Fitting an antibody to a DNA-binding protein

A glycine sits in a loop just past the end of a helix in this DNA-binding protein, with no side chain to shield its backbone. Around it lies the site for our antibody Fv, a patch rich in charged residues that also takes in a stretch near the target's N-terminus. All structures and binding changes described here are computer predictions, not laboratory observations.

The target sequence: MSVSREMSEMEIRVLNMIMNCATFDLPIQASEIRIETGLSKRKLEEVIESLRVNFGHPIVAKKMKPNGYYLPRSEEERQAGLAPYRRQILTEQKNLAAVMNVDLEKYWGNSA

The starting antibody: VH: QITLKESGPTLVKPTQTLTLTCTFSGFSQPISEIAASWIRQPPGKALEWLASIYGKRNKYYNPSLKSRLTVTKDTSKNQVVLTMTNMDPVDTATYYCARSEDVYFDYWGQGTLVTVSS VL: DIQMTQSPSSLSTSVGDRVTITCRASQDISSYLAWYQQKPGKAPKLLIYDASKLQSGVASRFSGSGSGTDFTFTISSLQPEDVATYFCQQAFRYPRTFGQGTKLEIK

Co-folded model of the target and the binder:
């Protein structure tokens, strides 16, 4: 589903801060963005999601130090920044599958 | 207790420069981390946004008044200062300072009436 | 600039009545809209933000709805202390702009 509206001022400002001030090696911290925009943590997350989903900007939240947001300039940078997120998703999928695969009747001793 | 208080002259002559100060009290964050705005209301008329200041340096001005406005923070006094040049009788209004949160004005000062006349 | 047009400009109604005020933006502002209450001689008070979210400490009889260009503010059951002027404000872009206001009175 695409959004036909223009970007809000805050979406433009957040995008510009990331684009102009961040790199893979020196991403911009969420706290710095929040101070310079007046956004709460929740509102900043909403803006980042909108920039990704509605406007197609590939903003990555780097999970390893130094933490922060950046725009990848290569496939290598994109994959490196996403690697911890991918590992977390795989772990959650493994846990979900493990719970779903338990035979509850056997686990609780249904013959008892 | 969180408060904002506007202070400055209540009577200004045409062509003079108005300087208004907003003092922030009771906030846990330093003024350097508080987004602040100035809004005015002419008697019986709609609110008009004048300026906003974010963080240390990001400033935004109403384009219709941009050449006349300056907004700054004085971190040593926990204050935000508005300067407006070349005052005219049409600038007579109540001037409010406000904290900006998530692009909205969630705390307002009580306002100060500034009358511009000869 | 984004123009905000409120309707009606004034309204006189009875305690207990449902009050509806509308606000139209000159362009799509998503849900970047707030409603303020201003009593005579007082500063505005934020009631509703993000079009529909109730500010902390605000009575539940106040509500808001809408997105895009058309927005509605509702008082479900008017109380005597609700006599005030109500303003909408867009926060989609600078300059921040306000509706002209709706003066609410009790008959």
């Amino acid at each position: 589903m695409s959004v036909s509206r223009e970007m809000s001022e805050m979406e433009i400002r957040v995008l510009n801060m990331i684009m102009n001030c961040a790199t893979f090696d020196l991403p911009i911290q969420a706290s710095e963005i929040r101070i310079e925009t007046g956004l709460s943590k929740r509102k900043l997350e909403e803006v980042i999601e909108s920039l990704r989903v509605n406007f197609g900007h590939p903003i990555v939240a780097k999970k390893m130090k130094p933490n922060g947001y950046y725009l990848p300039r290569s496939e290598e940078e994109r994959q490196a920044g996403l690697a911890p997120y991918r590992r977390q998703i795989l772990t959650e999928q493994k846990n979900l599958a493990a719970v779903m695969n338990v035979d509850l009747e056997k686990y609780w001793g249904n013959s008892a | 207790q969180i408060t904002l208080k506007e202070s400055g002259p209540t009577l200004v002559k045409p062509t003079q420069t108005l300087t208004l100060t907003c003092t922030f009290s009771g906030f846990s964050q330093p003024i350097s981390e508080i987004a602040a705005s100035w809004i005015r209301q002419p008697p019986g008329k709609a609110l008009e946004w004048l300026a906003s200041i974010y963080g240390k340096r990001n400033k935004y001005y109403n384009p219709s008044l941009k050449s006349r406005l300056t907004v700054t923070k004085d971190t040593s006094k926990n204050q935000v200062v508005l300067t407006m040049t070349n005052m005219d009788p049409v600038d007579t209004a109540t001037y409010y300072c406000a904290r900006s949160e998530d692009v909205y004005f969630d705390y307002w000062g009580q306002g100060t009436l500034v009358t511009v006349s000869s | 600039d984004i123009q905000m047009t409120q309707s009606p400009s004034s309204l006189s109604t009875s305690v207990g009545d449902r009050v509806t005020i509308t606000c139209r933006a000159s362009q799509d502002i998503s849900s970047y809209l707030a409603w303020y209450q201003q009593k005579p001689g007082k500063a505005p008070k934020l009631l509703i933000y993000d079009a529909s979210k109730l500010q902390s400490g605000v009575a539940s009889r106040f509500s808001g709805s809408g997105s895009g260009t058309d927005f509605t503010f509702t008082i479900s059951s008017l109380q005597p202390e609700d006599v005030a002027t109500y303003f909408c404000q867009q926060a989609f872009r600078y300059p921040r702009t306000f509706g002209q206001g709706t003066k609410l009175e009790i008959k």

Residues are numbered sequentially along each chain, not by an antibody convention. The glycine is target G38, and the heavy-chain loops gather around it, from target I35 to S40. The light-chain loops mostly follow target R5 through E9. Each trial makes one or two swaps in the parent sequence, meaning the best design so far.

Trial 1, light-chain D28E+F92W, is predicted to bind far worse than the parent sequence. Before the swaps, light-chain D28 rests against target R5, while light-chain F92 lies across target R5, M7 and S8 and forms a backbone hydrogen bond with target E9. Both side chains grow, so crowding is plausible, but the variant cannot be placed reliably on the target and neither swap can be singled out.

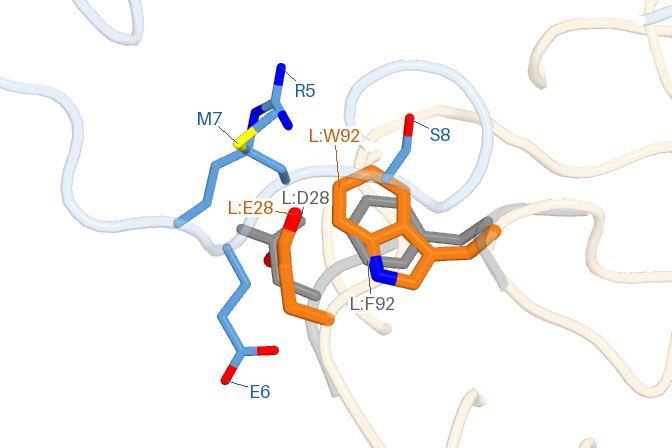
Light-chain D28E+F92W beside target R5, E6, M7 and S8, with old side chains in gray, new ones in orange and target residues in blue. Each close-up shows one of several predicted models, with close polar atoms joined by dashes; the text follows the consensus of the predictions, so the two can differ.

Trial 2 combines heavy-chain D102G + light-chain R93K, and predicted binding is much worse. Heavy-chain D102 pairs its backbone with that of target G38, hydrogen bonds to target S40 and leans on target K43. Light-chain R93 forms a salt bridge with target E6 and a hydrogen bond to the backbone of target M7. Glycine removes a side chain, and lysine keeps the charge but offers fewer hydrogen bond donors than arginine. Either could be costly.

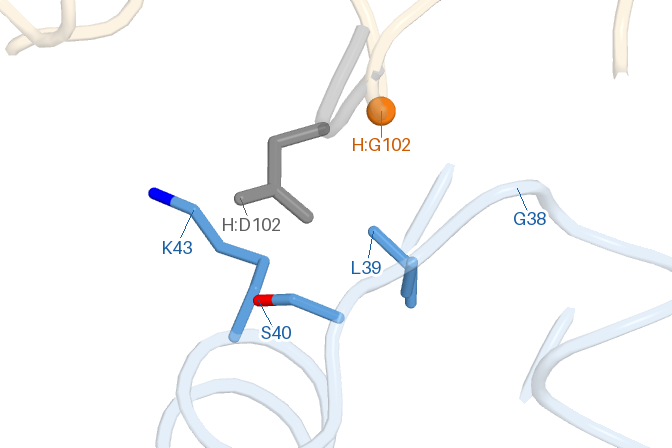
Heavy-chain D102G overlaid on the parent pose, with target G38, L39, S40 and K43.

With light-chain S30L+R93S, trial 3 is also expected to bind far worse. Serine at light-chain 93 cannot supply the salt bridge to target E6, and leucine puts a greasy group where the small light-chain S30 meets target R5. Both are reasonable suspects, though no dependable structure emerges to show the new contacts.

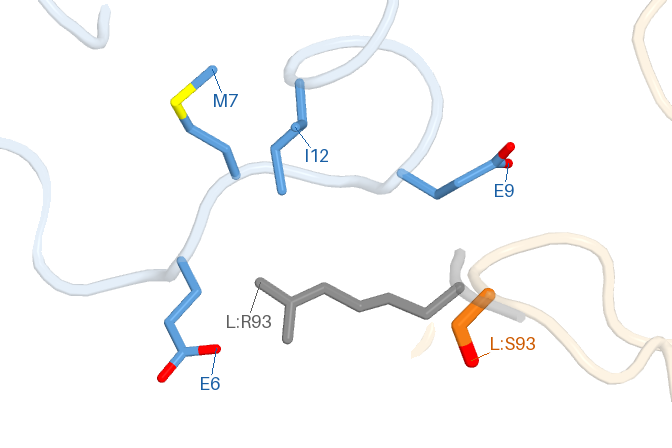
Light-chain R93S with target E6, M7, E9 and I12.

Heavy-chain G55Y+V103A, in trial 4, makes modelled binding much worse. Heavy-chain G55 only grazes target I35 and E36, as heavy-chain V103 does target M10 and L39, so lost contacts explain little. Perhaps the loop lacks room for a tyrosine, or needs a backbone shape that glycine adopts easily.

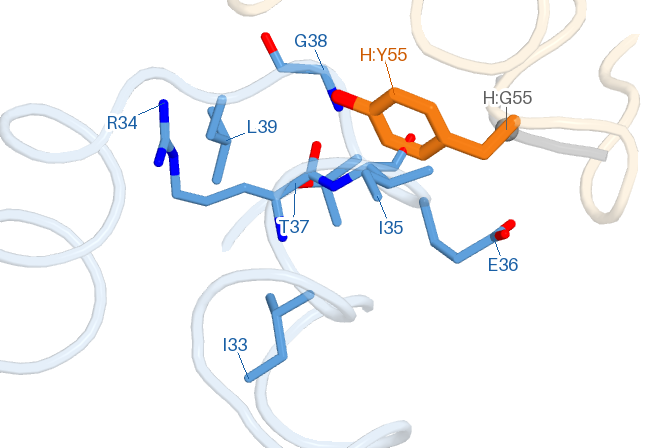
Heavy-chain G55Y overlaid on the parent pose, along target I33 through L39.

Trial 5 pairs heavy-chain A35G + light-chain S30W and is predicted to bind far worse. Heavy-chain A35 has only a glancing contact with target G38, but glycine could loosen the antibody's own structure there. Tryptophan adds a large ring system where light-chain S30 sits against target R5. The two effects cannot be separated.

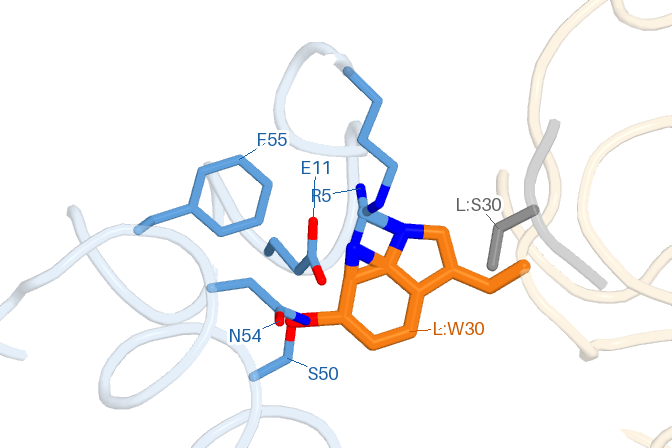
Light-chain S30W with target R5, E11, S50, N54 and F55.

Trial 6, heavy-chain Y54R+N58D, is predicted to bind about as well as the parent sequence, which stays unchanged. Heavy-chain 54 trades its packing against target T37 and G38 for a salt bridge with target E9 and contact with target M10. Heavy-chain 58 trades hydrogen bonds to target E36 for a salt bridge with target R13. Elsewhere, light-chain Y32 gains contacts with target S8 and K43, and light-chain R96 pairs with target E9, but heavy-chain Y60 lets go of target R13. Each new side chain also lands near a like charge, the arginine by target R13 and the aspartate by target E36, so gains and costs may simply cancel.

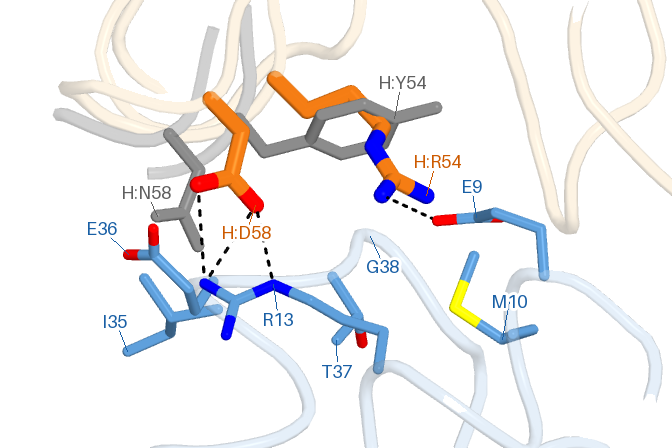
Heavy-chain Y54R+N58D among target E9, M10, R13, E36, T37 and G38.

For heavy-chain A35G+Y54F in trial 7, the prediction is much worse binding. Phenylalanine keeps the ring that heavy-chain Y54 sets against target T37 and G38, losing only the hydroxyl. The glycine swap is shared with trial 5, which casts suspicion on it without proving the case.

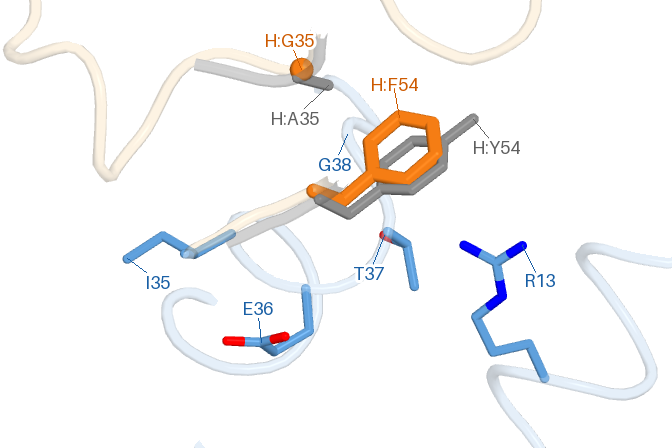
Heavy-chain A35G+Y54F overlaid on the parent pose, near target R13, T37 and G38.

Trial 8 makes heavy-chain G55E + light-chain F92L, and computed binding is far worse. Glutamate would bring a negative charge near target E36, where repulsion is likely. Leucine stays hydrophobic but lacks the flat face that light-chain F92 presents to target R5, M7 and S8. With the variant's placement uncertain, both explanations remain guesses.

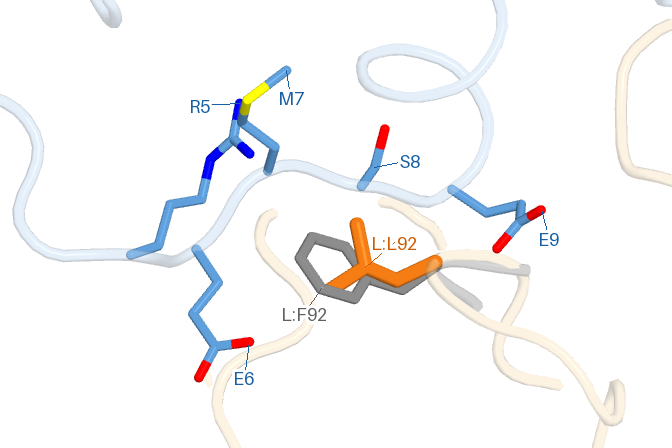
Light-chain F92L overlaid on the parent pose, along target R5 through E9.

Trial 9, heavy-chain V103G alone, is predicted to bind better. The valine only brushes target M10 and L39, and the glycine keeps just a faint contact with target M10. The larger changes are around it: light-chain Y32 now presses on target M10 and hydrogen bonds to target S8, while heavy-chain E101 takes over from heavy-chain D102 in packing against target S40. A smaller, more flexible residue may let these loops settle. Alanine here accompanied a large predicted loss in trial 4, but came with a second swap. Heavy-chain V103G joins the parent sequence.

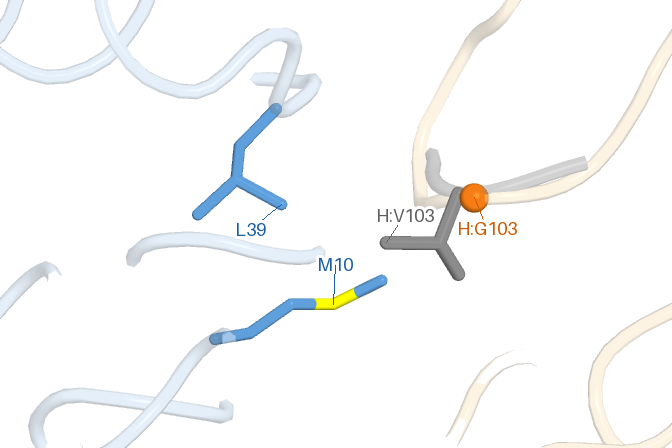
Heavy-chain V103G with target M10 and L39.

Light-chain F92R, in trial 10, is expected to bind far worse than this new parent sequence. The phenylalanine covers target M7 and S8 while its backbone bonds to target E9. Arginine could make the same backbone bond in principle, so the likely problem is a flexible, charged side chain replacing the ring.

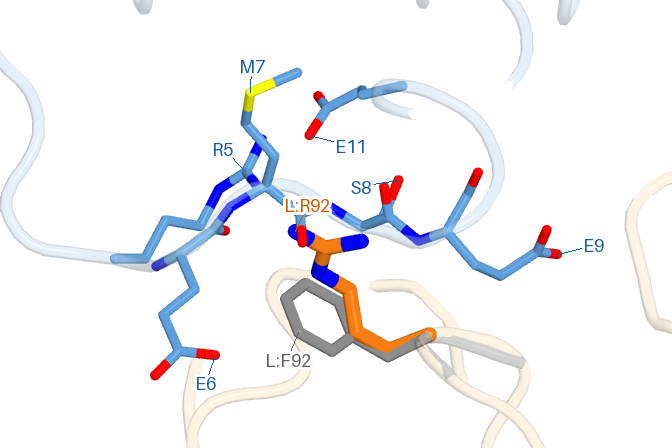
Light-chain F92R overlaid on the parent pose, with target R5 through E9 and E11.

Trial 11 tries heavy-chain E33D + light-chain F92R, again with much worse predicted binding. Heavy-chain E33 lies against target I35, which the shorter aspartate might not reach. Since the light-chain swap is damaging by itself, this says little about the aspartate except that it offers no rescue.

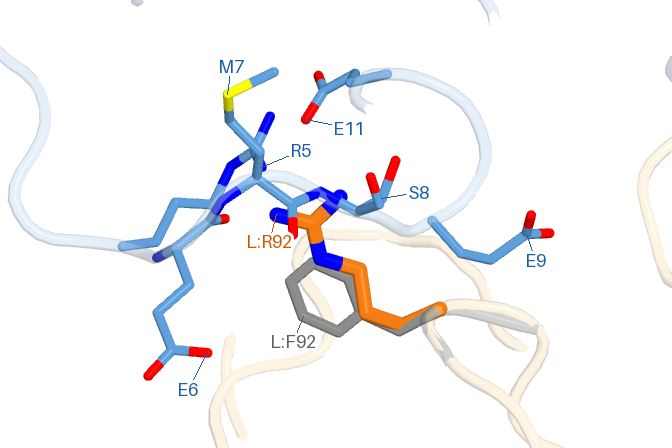
Light-chain F92R from the paired variant, overlaid on the parent pose near target M7, S8 and E9.

In trial 12, heavy-chain D102L is predicted to bind far worse. In the current parent sequence, the aspartate has a salt bridge to target R42 as well as its contacts with target G38, S40 and K43. Leucine has a similar branched shape but no charge or side-chain hydrogen bonding, suggesting that filling the space is not enough.

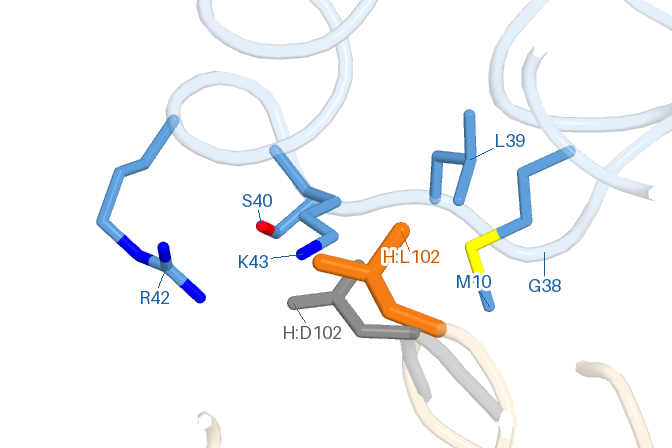
Heavy-chain D102L overlaid on the parent pose, with target G38, S40, R42 and K43.

Heavy-chain A35S+Y54S gives trial 13 much worse modelled binding. Serine at heavy-chain 54 is probably too small to cover target T37 and G38 as tyrosine does. The other serine adds a polar group at heavy-chain 35, where every change tried accompanies a large predicted loss, though always alongside another swap.

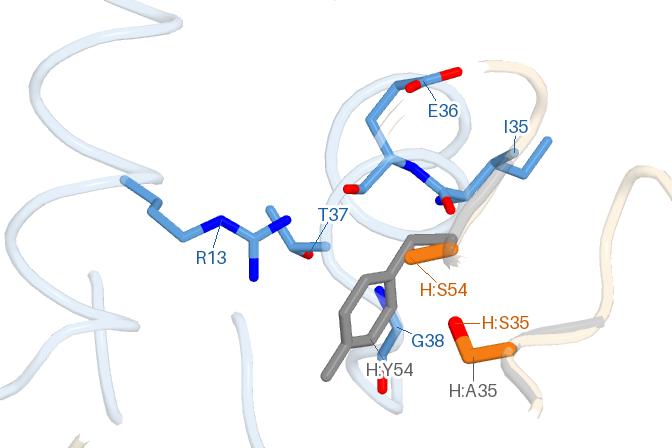
Heavy-chain A35S+Y54S overlaid on the parent pose, near target R13 and I35 through G38.

Trial 14 is light-chain R93W, and it is computed to bind far worse. Tryptophan cannot replace the arginine's salt bridge to target E6, and its rigid rings may fit poorly where the arginine reaches the backbone of target M7. Together with the lysine and serine variants, this suggests that arginine's shape may matter as well as its charge, although only tryptophan is tested alone.

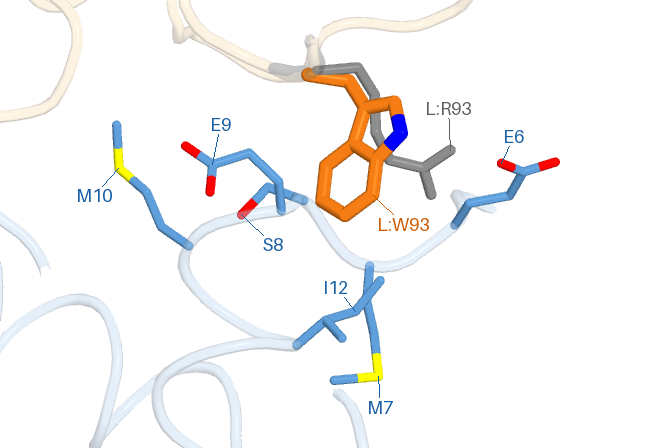
Light-chain R93W overlaid on the parent pose, along target E6 through M10 and I12.

Trial 15, heavy-chain S100I + light-chain K53R, is predicted to bind better. The new arginine keeps the lysine's salt bridge to target E46 and adds packing against target R42, despite their like charges. Arginines can stack their flat ends, which may help here. The isoleucine, like the serine before it, hardly meets target G38, so direct contacts suggest no role for it. Meanwhile heavy-chain Y54 gains contact with target R13, and heavy-chain N58 loses its hydrogen bond to the backbone of target E36. Both swaps enter the parent sequence, and neither can claim the credit alone.

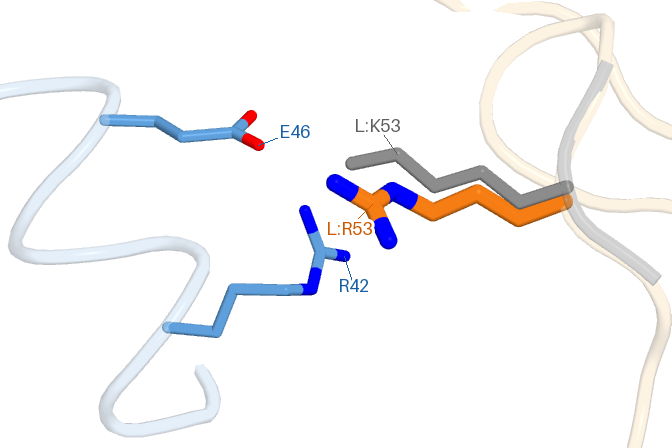
Light-chain K53R with target R42 and E46.

With heavy-chain D102R in trial 16, predicted binding becomes far worse. The swap replaces the acidic partner of target R42 with a long, positive side chain, close to target K43 as well. No trustworthy structure results, but repulsion and lost hydrogen bonding to target S40 are likely causes. Like glycine and leucine, arginine lacks the carboxylate that seems to suit this spot.

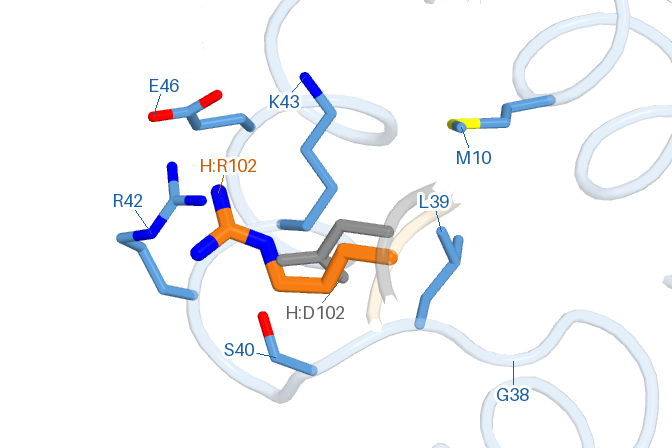
Heavy-chain D102R overlaid on the parent pose, with target G38, S40, R42, K43 and E46.

Trial 17, light-chain Y32I+F92Y, is expected to bind worse, and the parent sequence stands. Light-chain Y32 hydrogen bonds to target S8 and nestles against target S8, M10 and K43, whereas isoleucine only skims the first two. Tyrosine at light-chain 92 keeps the contact with target S8 and the backbone bond to target E9, losing its packing on target M7 but adding a hydrogen bond to the backbone of target E6. The contacts point more toward the isoleucine, though the trial does not isolate it.

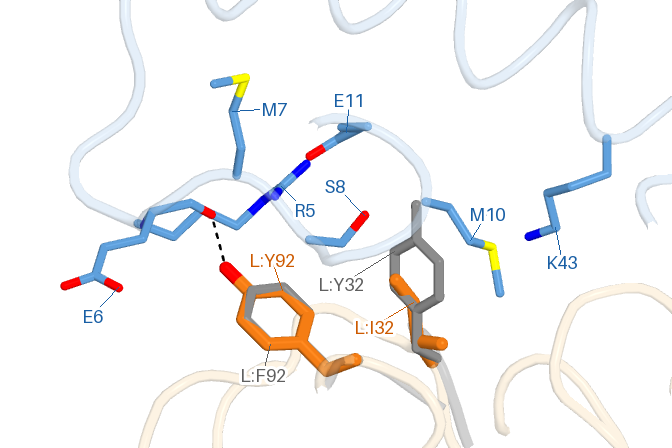
Light-chain Y32I+F92Y with target E6, M7, S8, M10 and K43.

The best design overall is the one from trial 15, carrying heavy-chain S100I+V103G and light-chain K53R. It is predicted to bind far better than the start, with moderate confidence in the modelled interface.

Its sequence: VH: QITLKESGPTLVKPTQTLTLTCTFSGFSQPISEIAASWIRQPPGKALEWLASIYGKRNKYYNPSLKSRLTVTKDTSKNQVVLTMTNMDPVDTATYYCARIEDGYFDYWGQGTLVTVSS VL: DIQMTQSPSSLSTSVGDRVTITCRASQDISSYLAWYQQKPGKAPKLLIYDASRLQSGVASRFSGSGSGTDFTFTISSLQPEDVATYFCQQAFRYPRTFGQGTKLEIK

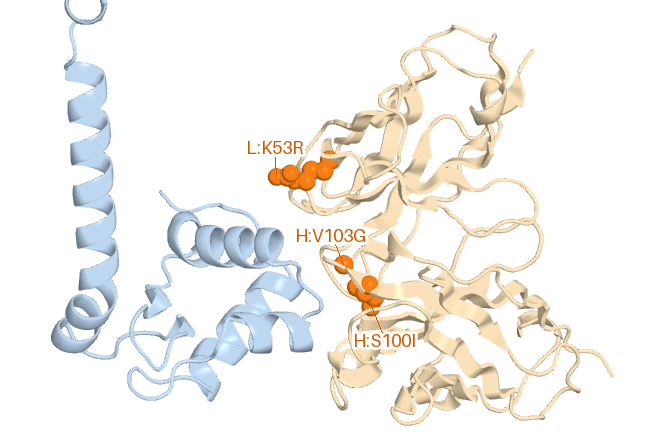
The whole final complex, with the target in pale blue, the antibody in pale orange and the side chains that differ from the start as orange spheres.

Against this target, the predictions favor an aspartate at heavy-chain 102 to meet target G38, S40 and R42, an arginine at light-chain 93 for target E6 and M7, and a phenylalanine at light-chain 92 lying along target E6 through S8. Single swaps support each of these. The modelled contacts also favor tyrosine at light-chain 32, between target S8, M10 and K43, and at heavy-chain 54 and 60 near target R13, though a charged pair at heavy-chain 54 and 58 does about as well. Complementary charges complete the interface, with light-chain D50 facing target R42 and K43, light-chain R53 facing target E46, and light-chain R96 facing target E9.

The predicted gains come from beside the main contacts: glycine at heavy-chain 103, and isoleucine at heavy-chain 100 together with arginine at light-chain 53. The predictions argue against removing or reversing the charge at heavy-chain 102, putting arginine in place of the ring at light-chain 92, or giving up the arginine at light-chain 93. More tentatively, because the evidence comes from paired swaps, they favor keeping alanine at heavy-chain 35 and avoiding large side chains at heavy-chain 55 and light-chain 30.